Design review: a minibinder for Nucleoid-associated protein A2V71_04020

The target is Nucleoid-associated protein A2V71_04020, from a candidate bacterial phylum, and the binder is a 94-residue minibinder.

Target sequence: MFDKAKQLYGLQKKARAIQKELKETEVEAKAANGLVSVVFNGEQHIQEVLIDESLLKPENKRDLEKALQQCVAEAISRVQAIASEKMKAIAGDLNIPGM

Starting binder sequence: DFSDYAYELFKKLQGEEVAEEFLKELKKAIKSYKKGEIDPNESLYKKLSEASEGMSKEEKEEFKKRAKEYIKEELGDRPFIAAILIFAVNYLVN

Predicted complex (target, then binder):
């Protein structure tokens, strides 16, 4: 007989390990031919924003805004995929339906 | 306030002592989760599972709704932890 509370305790223990791994995982996304980059960790926390000085002029405002939006969207998407893959493996190991 | 709601519900279903213990453990757990820590809390899950057995269908739906809102509000900057907790509430209160 499976105890739901016991299954969730096991899930939480494994999730604790995954979260520590995610804190150490970094994803870098680049745009504007490498002139703009962002780094996010696996918890979706921004770690770094780098903008080449050549883009720090008024005429580049639109290009910079577009590049940042692209970088952030890509980085978040990749981090979410990593976290989803790790949780999917845990759900399979613990036989928890609907994860 | 979710704390007041949960206290009165648990007090009705399981008595004052269990309600007080549930809130104490909930506050401790939320404080830890806000720091980005996931400490296993089997006792909190057991208390919720046991209370759920005494809930009506309407009480279960209201609790899940309020708990989900509370989790999203308190742990908005912890999307991974929030998702785990929302799943746990839905799984236990069913």
């Amino acid at each position: 007989m499976f105890d739901k509370a016991k299954q969730l305790y096991g899930l939480q223990k494994k999730a604790r390990a995954i979260q520590k791994e995610l804190k150490e995982t970094e994803v870098e996304a680049k745009a504007a031919n490498g002139l703009v980059s962002v780094v996010f960790n696996g918890e979706q926390h921004i770690q770094e924003v780098l903008i080449d000085e050549s883009l720090l002029k008024p005429e580049n405002k639109r290009d910079l805004e577009k590049a940042l939006q692209q970088c952030v969207a890509e980085a978040i998407s990749r981090v979410q995929a990593i976290a989803s893959e790790k949780m999917k493996a845990i759900a399979g190991d613990l036989n928890i339906p609907g994860m | 306030d979710f704390s007041d709601y949960a206290y009165e519900l648990f007090k009705k279903l399981q008595g004052e002592e269990v309600a007080e213990e549930f809130l104490k453990e909930l506050k401790k757990a939320i404080k830890s989760y806000k720091k980005g820590e996931i400490d296993p809390n089997e006792s909190l899950y057991k208390k919720l599972s046991e209370a759920s057995e005494g809930m009506s269908k309407e009480e279960k739906e209201e609790f899940k709704k309020r708990a989900k809102e509370y989790i999203k509000e308190e742990l908005g900057d912890r999307p991974f932890i929030a998702a785990i907790l929302i799943f746990a509430v839905n799984y236990l209160v069913n």

Every structure and every outcome described here was computed; none of it was measured in an assay.

The first round made two replacements in the starting binder, S49→E in helix 3 and F87→L in helix 5. The double variant was annotated as strongly affinity-enhancing, a prediction, and became the incumbent. The starting design had no reliable modelled pose, so there were no earlier contacts to compare. In the new model, binder E49 lay against the target's F2 and K4, and its side chain hydrogen bonded to the backbone of target K4 and A5. Binder L87 sat among the target's M87, A91 and L94. A plausible reading is that an acid suits the neighborhood of K4 and a greasy side chain suits that apolar patch, but the two effects were not separated.

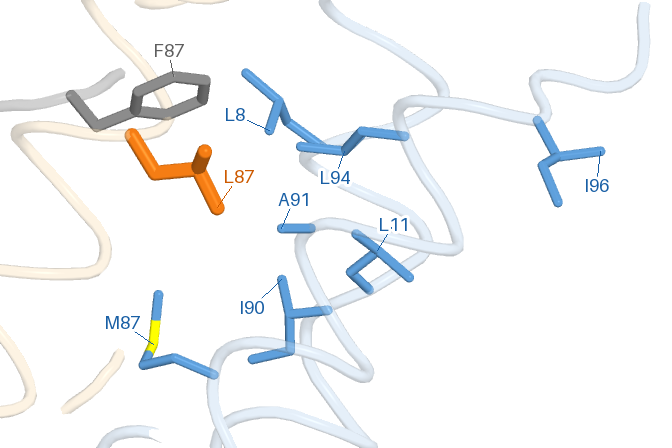
Close-up of the F87→L replacement, with the old side chain in gray, the new one in orange and target residues including M87, A91 and L94 in blue. Each close-up shows one of several predicted models, with close polar atoms joined by dashes; the discussion ignores those that don't recur across predictions.

The next round combined I38→V, in a loop, with E50→Q in helix 3. It seems that this pair, placed in the incumbent, was predicted to be inconsequential for binding, and the incumbent stayed. Binder I38 had packed against the target's A15, R16 and Q19, with a backbone hydrogen bond to R16. V38 kept the packing and added Q12, but lost that hydrogen bond. Q50 had only a faint contact with target F2, where E50 had packed properly. Valine is also branched and apolar, which may be why so little changed.

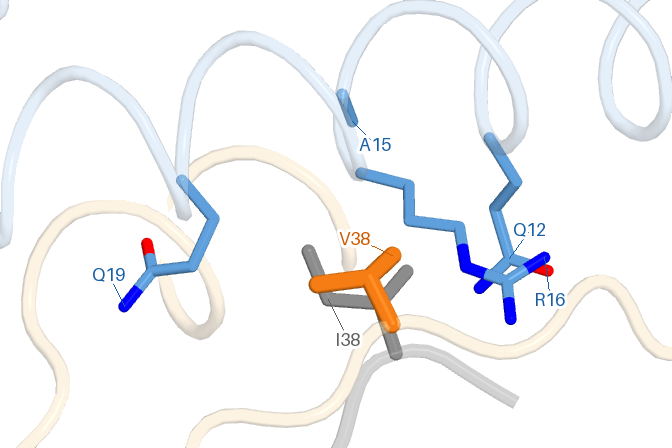
Close-up of the I38→V replacement beside target residues Q12, A15, R16 and Q19.

Y45→K and E49→D, both in helix 3, came next. Y45→K with E49→D on the target: a probable impairment, and a large one by prediction, so the incumbent stayed. Binder Y45 had rested on the target's A5 and L8, and E49 had made the contacts with F2, K4 and A5 already described. The variant gave no dependable pose, so its new contacts cannot be read. Lysine lacks tyrosine's aromatic ring and aspartate is shorter than glutamate; either loss, or both, could be to blame.

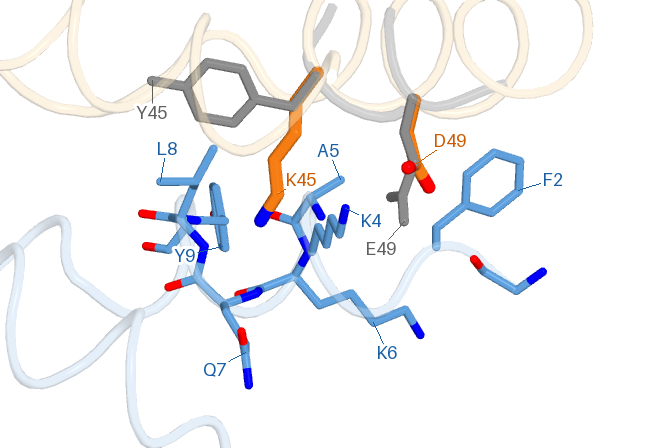
Close-up of the Y45→K and E49→D replacements, with the variant laid onto the earlier design's pose near target residues F2, K4, A5 and L8.

The following round paired F80→Y with A83→P, both in helix 5. The variant's predicted affinity for the target decreased sharply, and the incumbent was kept. Binder F80 had packed on the target's I18, Q19 and L22; Y80 kept L22, gave up the other two and moved toward target A83 and M87. Binder A83 had touched target M87, while P83 held no steady contact. Elsewhere, binder P79 lost target Q44 and binder L87 lost target M87. Proline tends to disturb a helix, which may account for part of the drop, though the tyrosine could have contributed.

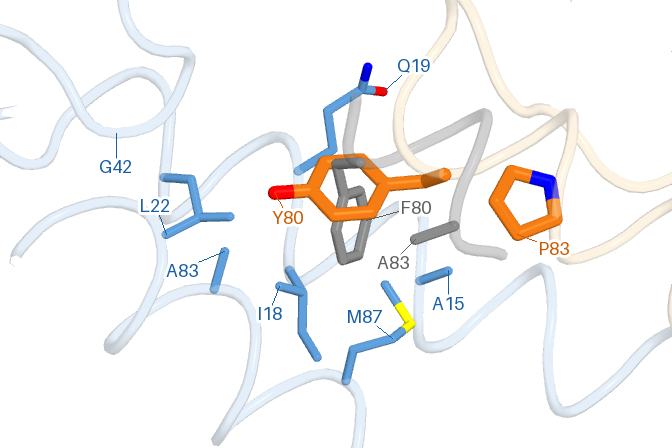
Close-up of the F80→Y and A83→P replacements near target residues I18, Q19, L22 and M87.

R78→G, in a loop, was then tried with Y91→E in helix 5. The variant was annotated as strongly affinity-lowering, again a prediction, and was not carried forward. Binder R78 had made only faint contact with the target's E43 and H45. Binder Y91 had done much more, packing on the target's K4, L8 and L94, hydrogen bonding to Q7, and joining K4 through its backbone. No trustworthy pose remained. The likelier cause is at position 91, where glutamate brings charge and no ring to a partly greasy site, but the pair was not split.

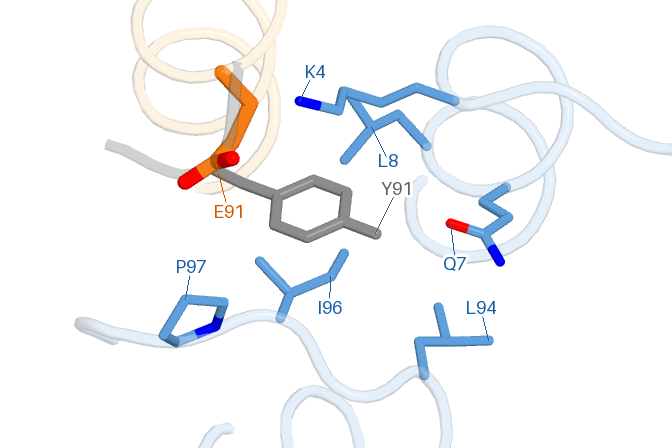
Close-up of the Y91→E replacement near target residues K4, Q7, L8 and L94.

Two loop replacements followed, I38→T and P40→Q. It seems that this pair, placed in the incumbent, was unfavorable to predicted binding, so the incumbent stayed. T38 packed only on target R16, losing A15, Q19 and the backbone hydrogen bond that I38 had made. Binder P40 had packed on the target's Y9 and Q12; Q40 kept Y9, with an added hydrogen bond, but left Q12. Binder D39 also lost a salt bridge with target R16, while binder R78 gained one with target E43. Threonine is more polar than isoleucine, which probably weakened the greasy contact.

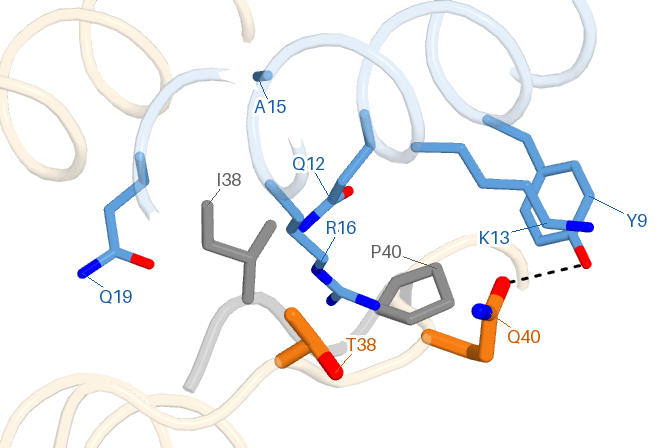
Close-up of the I38→T and P40→Q replacements near target residues Y9, Q12, A15, R16 and Q19.

P40→T was next, together with E53→R in helix 3. P40→T with E53→R on the target: a probable improvement, by prediction, and the pair became part of the incumbent. T40 exchanged proline's packing on target Y9 and Q12 for a backbone hydrogen bond to Q12. E53 had made no steady contact, whereas the R53 side chain hydrogen bonded to the backbone of target M1. Proline's backbone has less capacity for hydrogen bonding than threonine's, which may explain the gain at position 40. How much each replacement contributed is unknown.

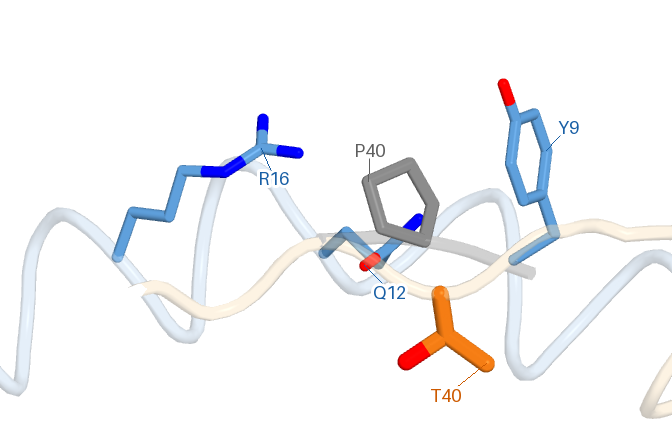
Close-up of the P40→T replacement near target residues Y9, Q12 and R16.

The next round changed K46→E in helix 3 and I81→L in helix 5. The variant's predicted affinity for the target increased, and both replacements were carried forward. Binder K46 had packed on the target's F2 and A5; E46 kept only F2. L81 settled against target Q19, which I81 had merely grazed. Since the target's K4 and K6 lie in this region, exchanging a positive charge for a negative one may have helped, despite the smaller contact.

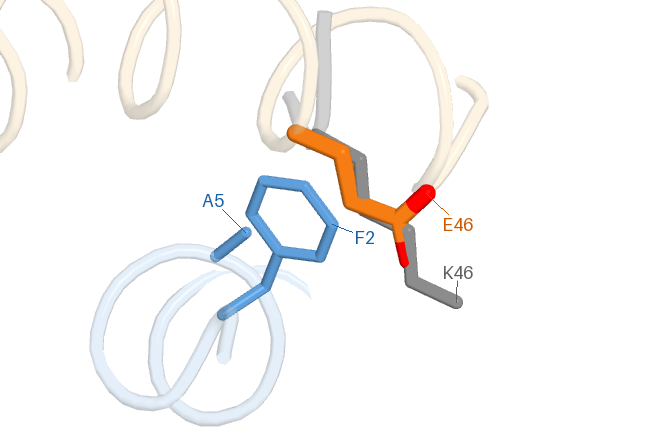
Close-up of the K46→E replacement near target residues F2 and A5.

E42→Q and E49→Q, both in helix 3, were then combined. The variant was annotated as affinity-lowering, as a prediction, and the incumbent stayed. Q42 still packed on target Y9, as E42 had. Q49 kept the side-chain hydrogen bonds to the backbone of target K4 and A5 and gained one to D3, but no longer packed on F2 and K4. Glutamine has no charge to offer K4, a likely reason for the decline.

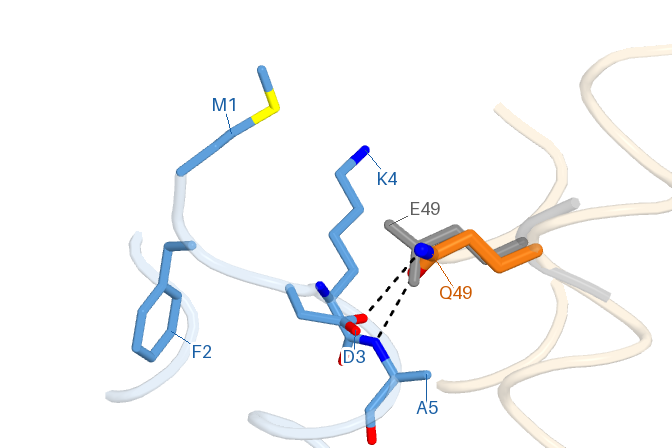
Close-up of the E49→Q replacement near target residues F2, D3, K4 and A5.

E42→Q returned in the next round, this time with L81→T. It seems that this pair, placed in the incumbent, was predicted to be inconsequential for binding, so nothing was carried forward. Q42 again held its place on target Y9, and T81 kept only a trace of L81's contact with target Q19. Binder D39 gained a salt bridge with target R16, while binder I38 lost its backbone hydrogen bond there. The gains and losses may have offset one another.

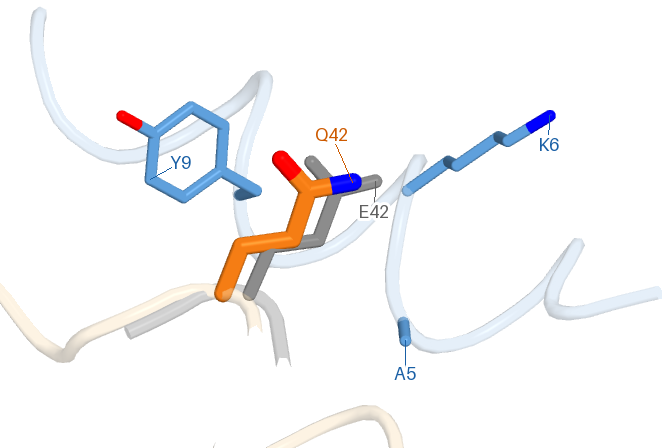
Close-up of the E42→Q replacement near target residues A5, K6 and Y9.

E50→K and R53→K, both in helix 3, were tried next. E50→K with R53→K on the target: a probable wash, by prediction, and the incumbent was kept. K50 had only slight contact with target F2, and K53 lost R53's hydrogen bond to the backbone of target M1. That such losses cost so little suggests these contacts are peripheral.

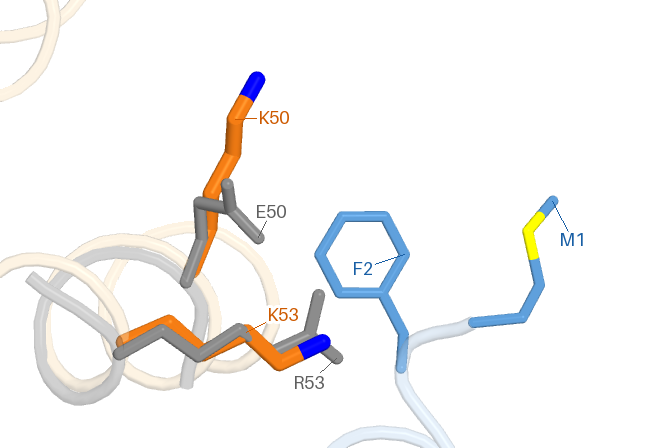
Close-up of the E50→K and R53→K replacements near target residues M1 and F2.

The following round joined E42→D to A83→P. The variant's predicted affinity for the target decreased sharply, and the incumbent stayed. D42 still packed on target Y9, and P83 even gained packing on target M87. Away from those sites, binder D77 lost its backbone hydrogen bond to target H45 and L81 lost target Q19. The local contacts do not explain so large a drop; proline's poor fit within a helix is a reasonable suspect, as it was the first time A83→P appeared.

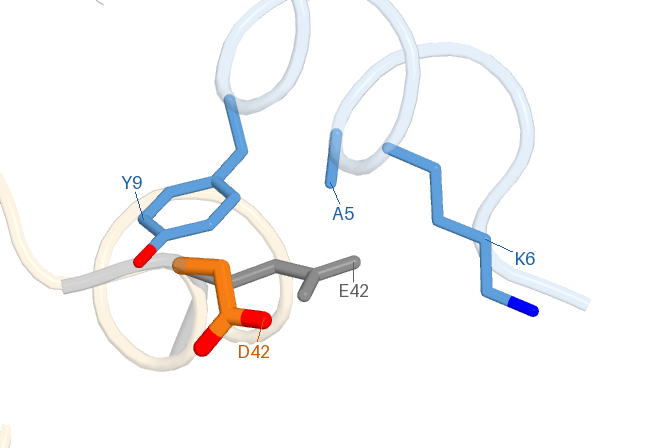
Close-up of the E42→D replacement near target residues A5, K6 and Y9.

E42→K was then paired with D77→K, in a loop. The variant was annotated as strongly affinity-lowering, a prediction once more, and was set aside. Both edited positions kept their contacts: K42 packed on target Y9, and K77 retained the backbone hydrogen bond to target H45. Nearby, binder T40 lost its backbone hydrogen bond to target Q12, Y45 lost target Y9 and E50 lost target F2. Two acids had become bases opposite a target rich in lysine, so charge repulsion may be involved.

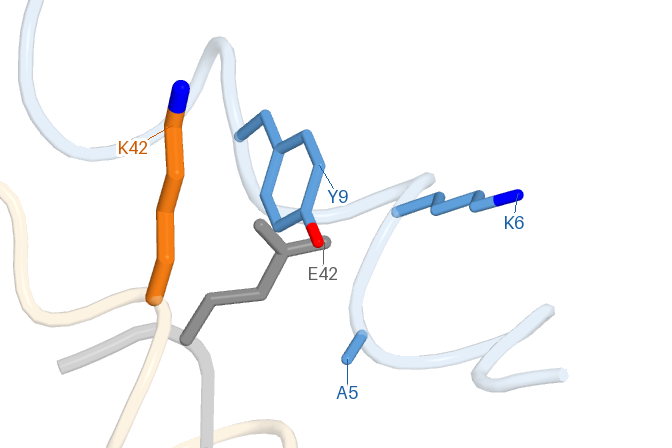
Close-up of the E42→K replacement near target residues A5, K6 and Y9.

E42→Q appeared again, now with E46→F. It seems that this pair, placed in the incumbent, was unfavorable to predicted binding, and the incumbent remained. Q42 kept target Y9, and F46 packed on the target's F2, A5 and K6, more broadly than E46 had. Binder Y91 lost its backbone hydrogen bond to target K4. Added packing evidently did not compensate; the loss of negative charge near K4 and K6 may be why.

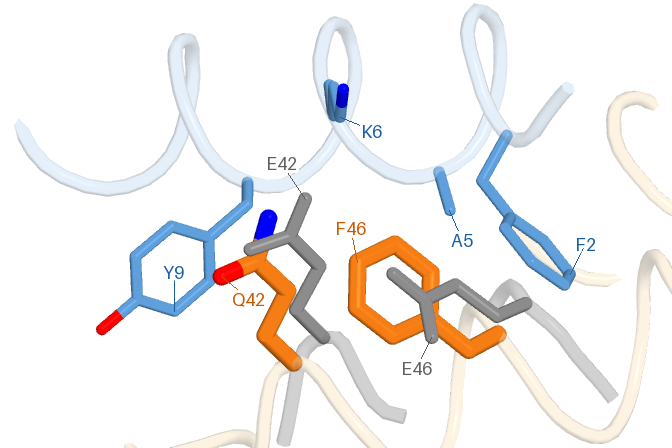
Close-up of the E42→Q and E46→F replacements near target residues F2, A5, K6 and Y9.

Y45→E and E50→H, both in helix 3, followed. Y45→E with E50→H on the target: a probable impairment, predicted to be large, so the incumbent stayed. Binder Y45 had by then packed on the target's A5, L8 and Y9; E45 kept only L8 and gained a hydrogen bond to Q12. H50 lost E50's steady contact with target F2. Replacing an aromatic ring with a charged chain beside A5 and L8 probably hurt, though histidine's share is unknown.

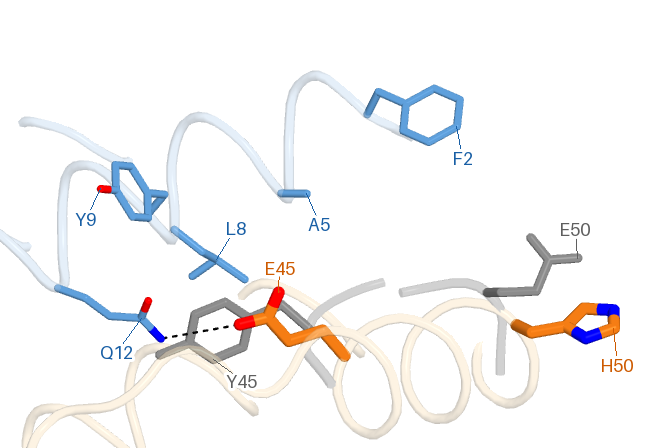
Close-up of the Y45→E and E50→H replacements near target residues F2, A5, L8, Y9 and Q12.

R78→W was next, together with Y91→P. The variant's predicted affinity for the target decreased sharply, and neither replacement was kept. The model no longer gave a credible pose. Binder R78 had contributed little, while Y91 had packed on the target's K4, L8, L94 and I96 and hydrogen bonded to Q7. Proline offers neither the ring nor the hydroxyl, and it suits a helix poorly.

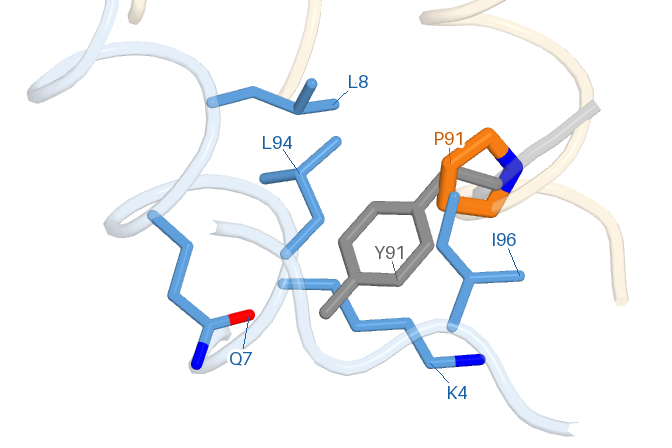
Close-up of the Y91→P replacement, with the variant laid onto the earlier design's pose near target residues K4, Q7, L8, L94 and I96.

Then came E49→F in helix 3 with F80→N in helix 5. The variant was annotated as strongly affinity-lowering, by prediction, and the incumbent stood. F49 packed on target M1 and K4 but lost E49's hydrogen bonds to the backbone of K4 and A5. N80 kept only target L22, where F80 had also covered I18, Q19 and M87. A small polar side chain fills a greasy site poorly, and position 49 lost its acid too, so the blame may be shared.

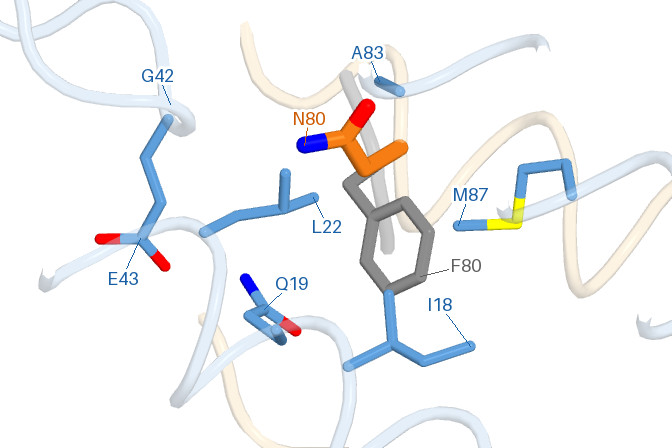
Close-up of the F80→N replacement near target residues I18, Q19, L22 and M87.

With that round the series ended. The best design was the incumbent carrying S49→E, F87→L, P40→T, E53→R, K46→E and I81→L, predicted to be far better than the starting binder.

Final binder sequence: DFSDYAYELFKKLQGEEVAEEFLKELKKAIKSYKKGEIDTNESLYEKLEEASRGMSKEEKEEFKKRAKEYIKEELGDRPFLAAILILAVNYLVN

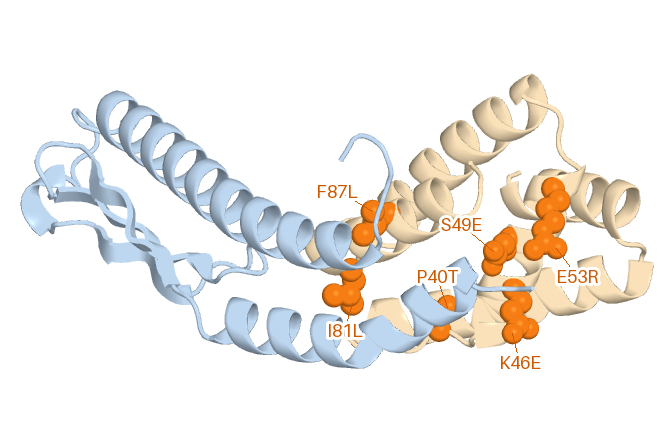
The whole final complex, with the target in pale blue, the binder in pale orange and the side chains that differ from the start as orange spheres.

The predictions favor a binder that meets this target with two helices. In helix 5, position 91 appears to need tyrosine, which combines a ring for the target's L8, L94 and I96 with a hydrogen bond to Q7; neither glutamate nor proline preserved a pose. Position 80 favors phenylalanine against I18, Q19, L22 and M87, since tyrosine and asparagine both appeared in much weaker variants. Leucine at 87 suits A91 and L94, though it arrived alongside S49→E. Proline at 83 is best avoided: both variants carrying it fell sharply, whatever accompanied it.

In helix 3, position 45 favors tyrosine over lysine or glutamate, for its packing on A5, L8 and Y9. Position 49 favors glutamate beside K4; aspartate, glutamine and phenylalanine all appeared in weaker variants. Glutamate also looks preferable at 46, where greater contact from phenylalanine brought no benefit. At 42, glutamine seems tolerable, while lysine is a risk, though it was tested only alongside D77→K.

In the loop, position 38 favors a branched apolar side chain, isoleucine or valine, over threonine, and threonine at 40 looks useful for its backbone hydrogen bond to Q12. Positions 50, 53 and 81 seem more forgiving and are sensible places for further variation. Because every round changed two residues at once, each of these preferences is a working hypothesis, best tested by single replacements.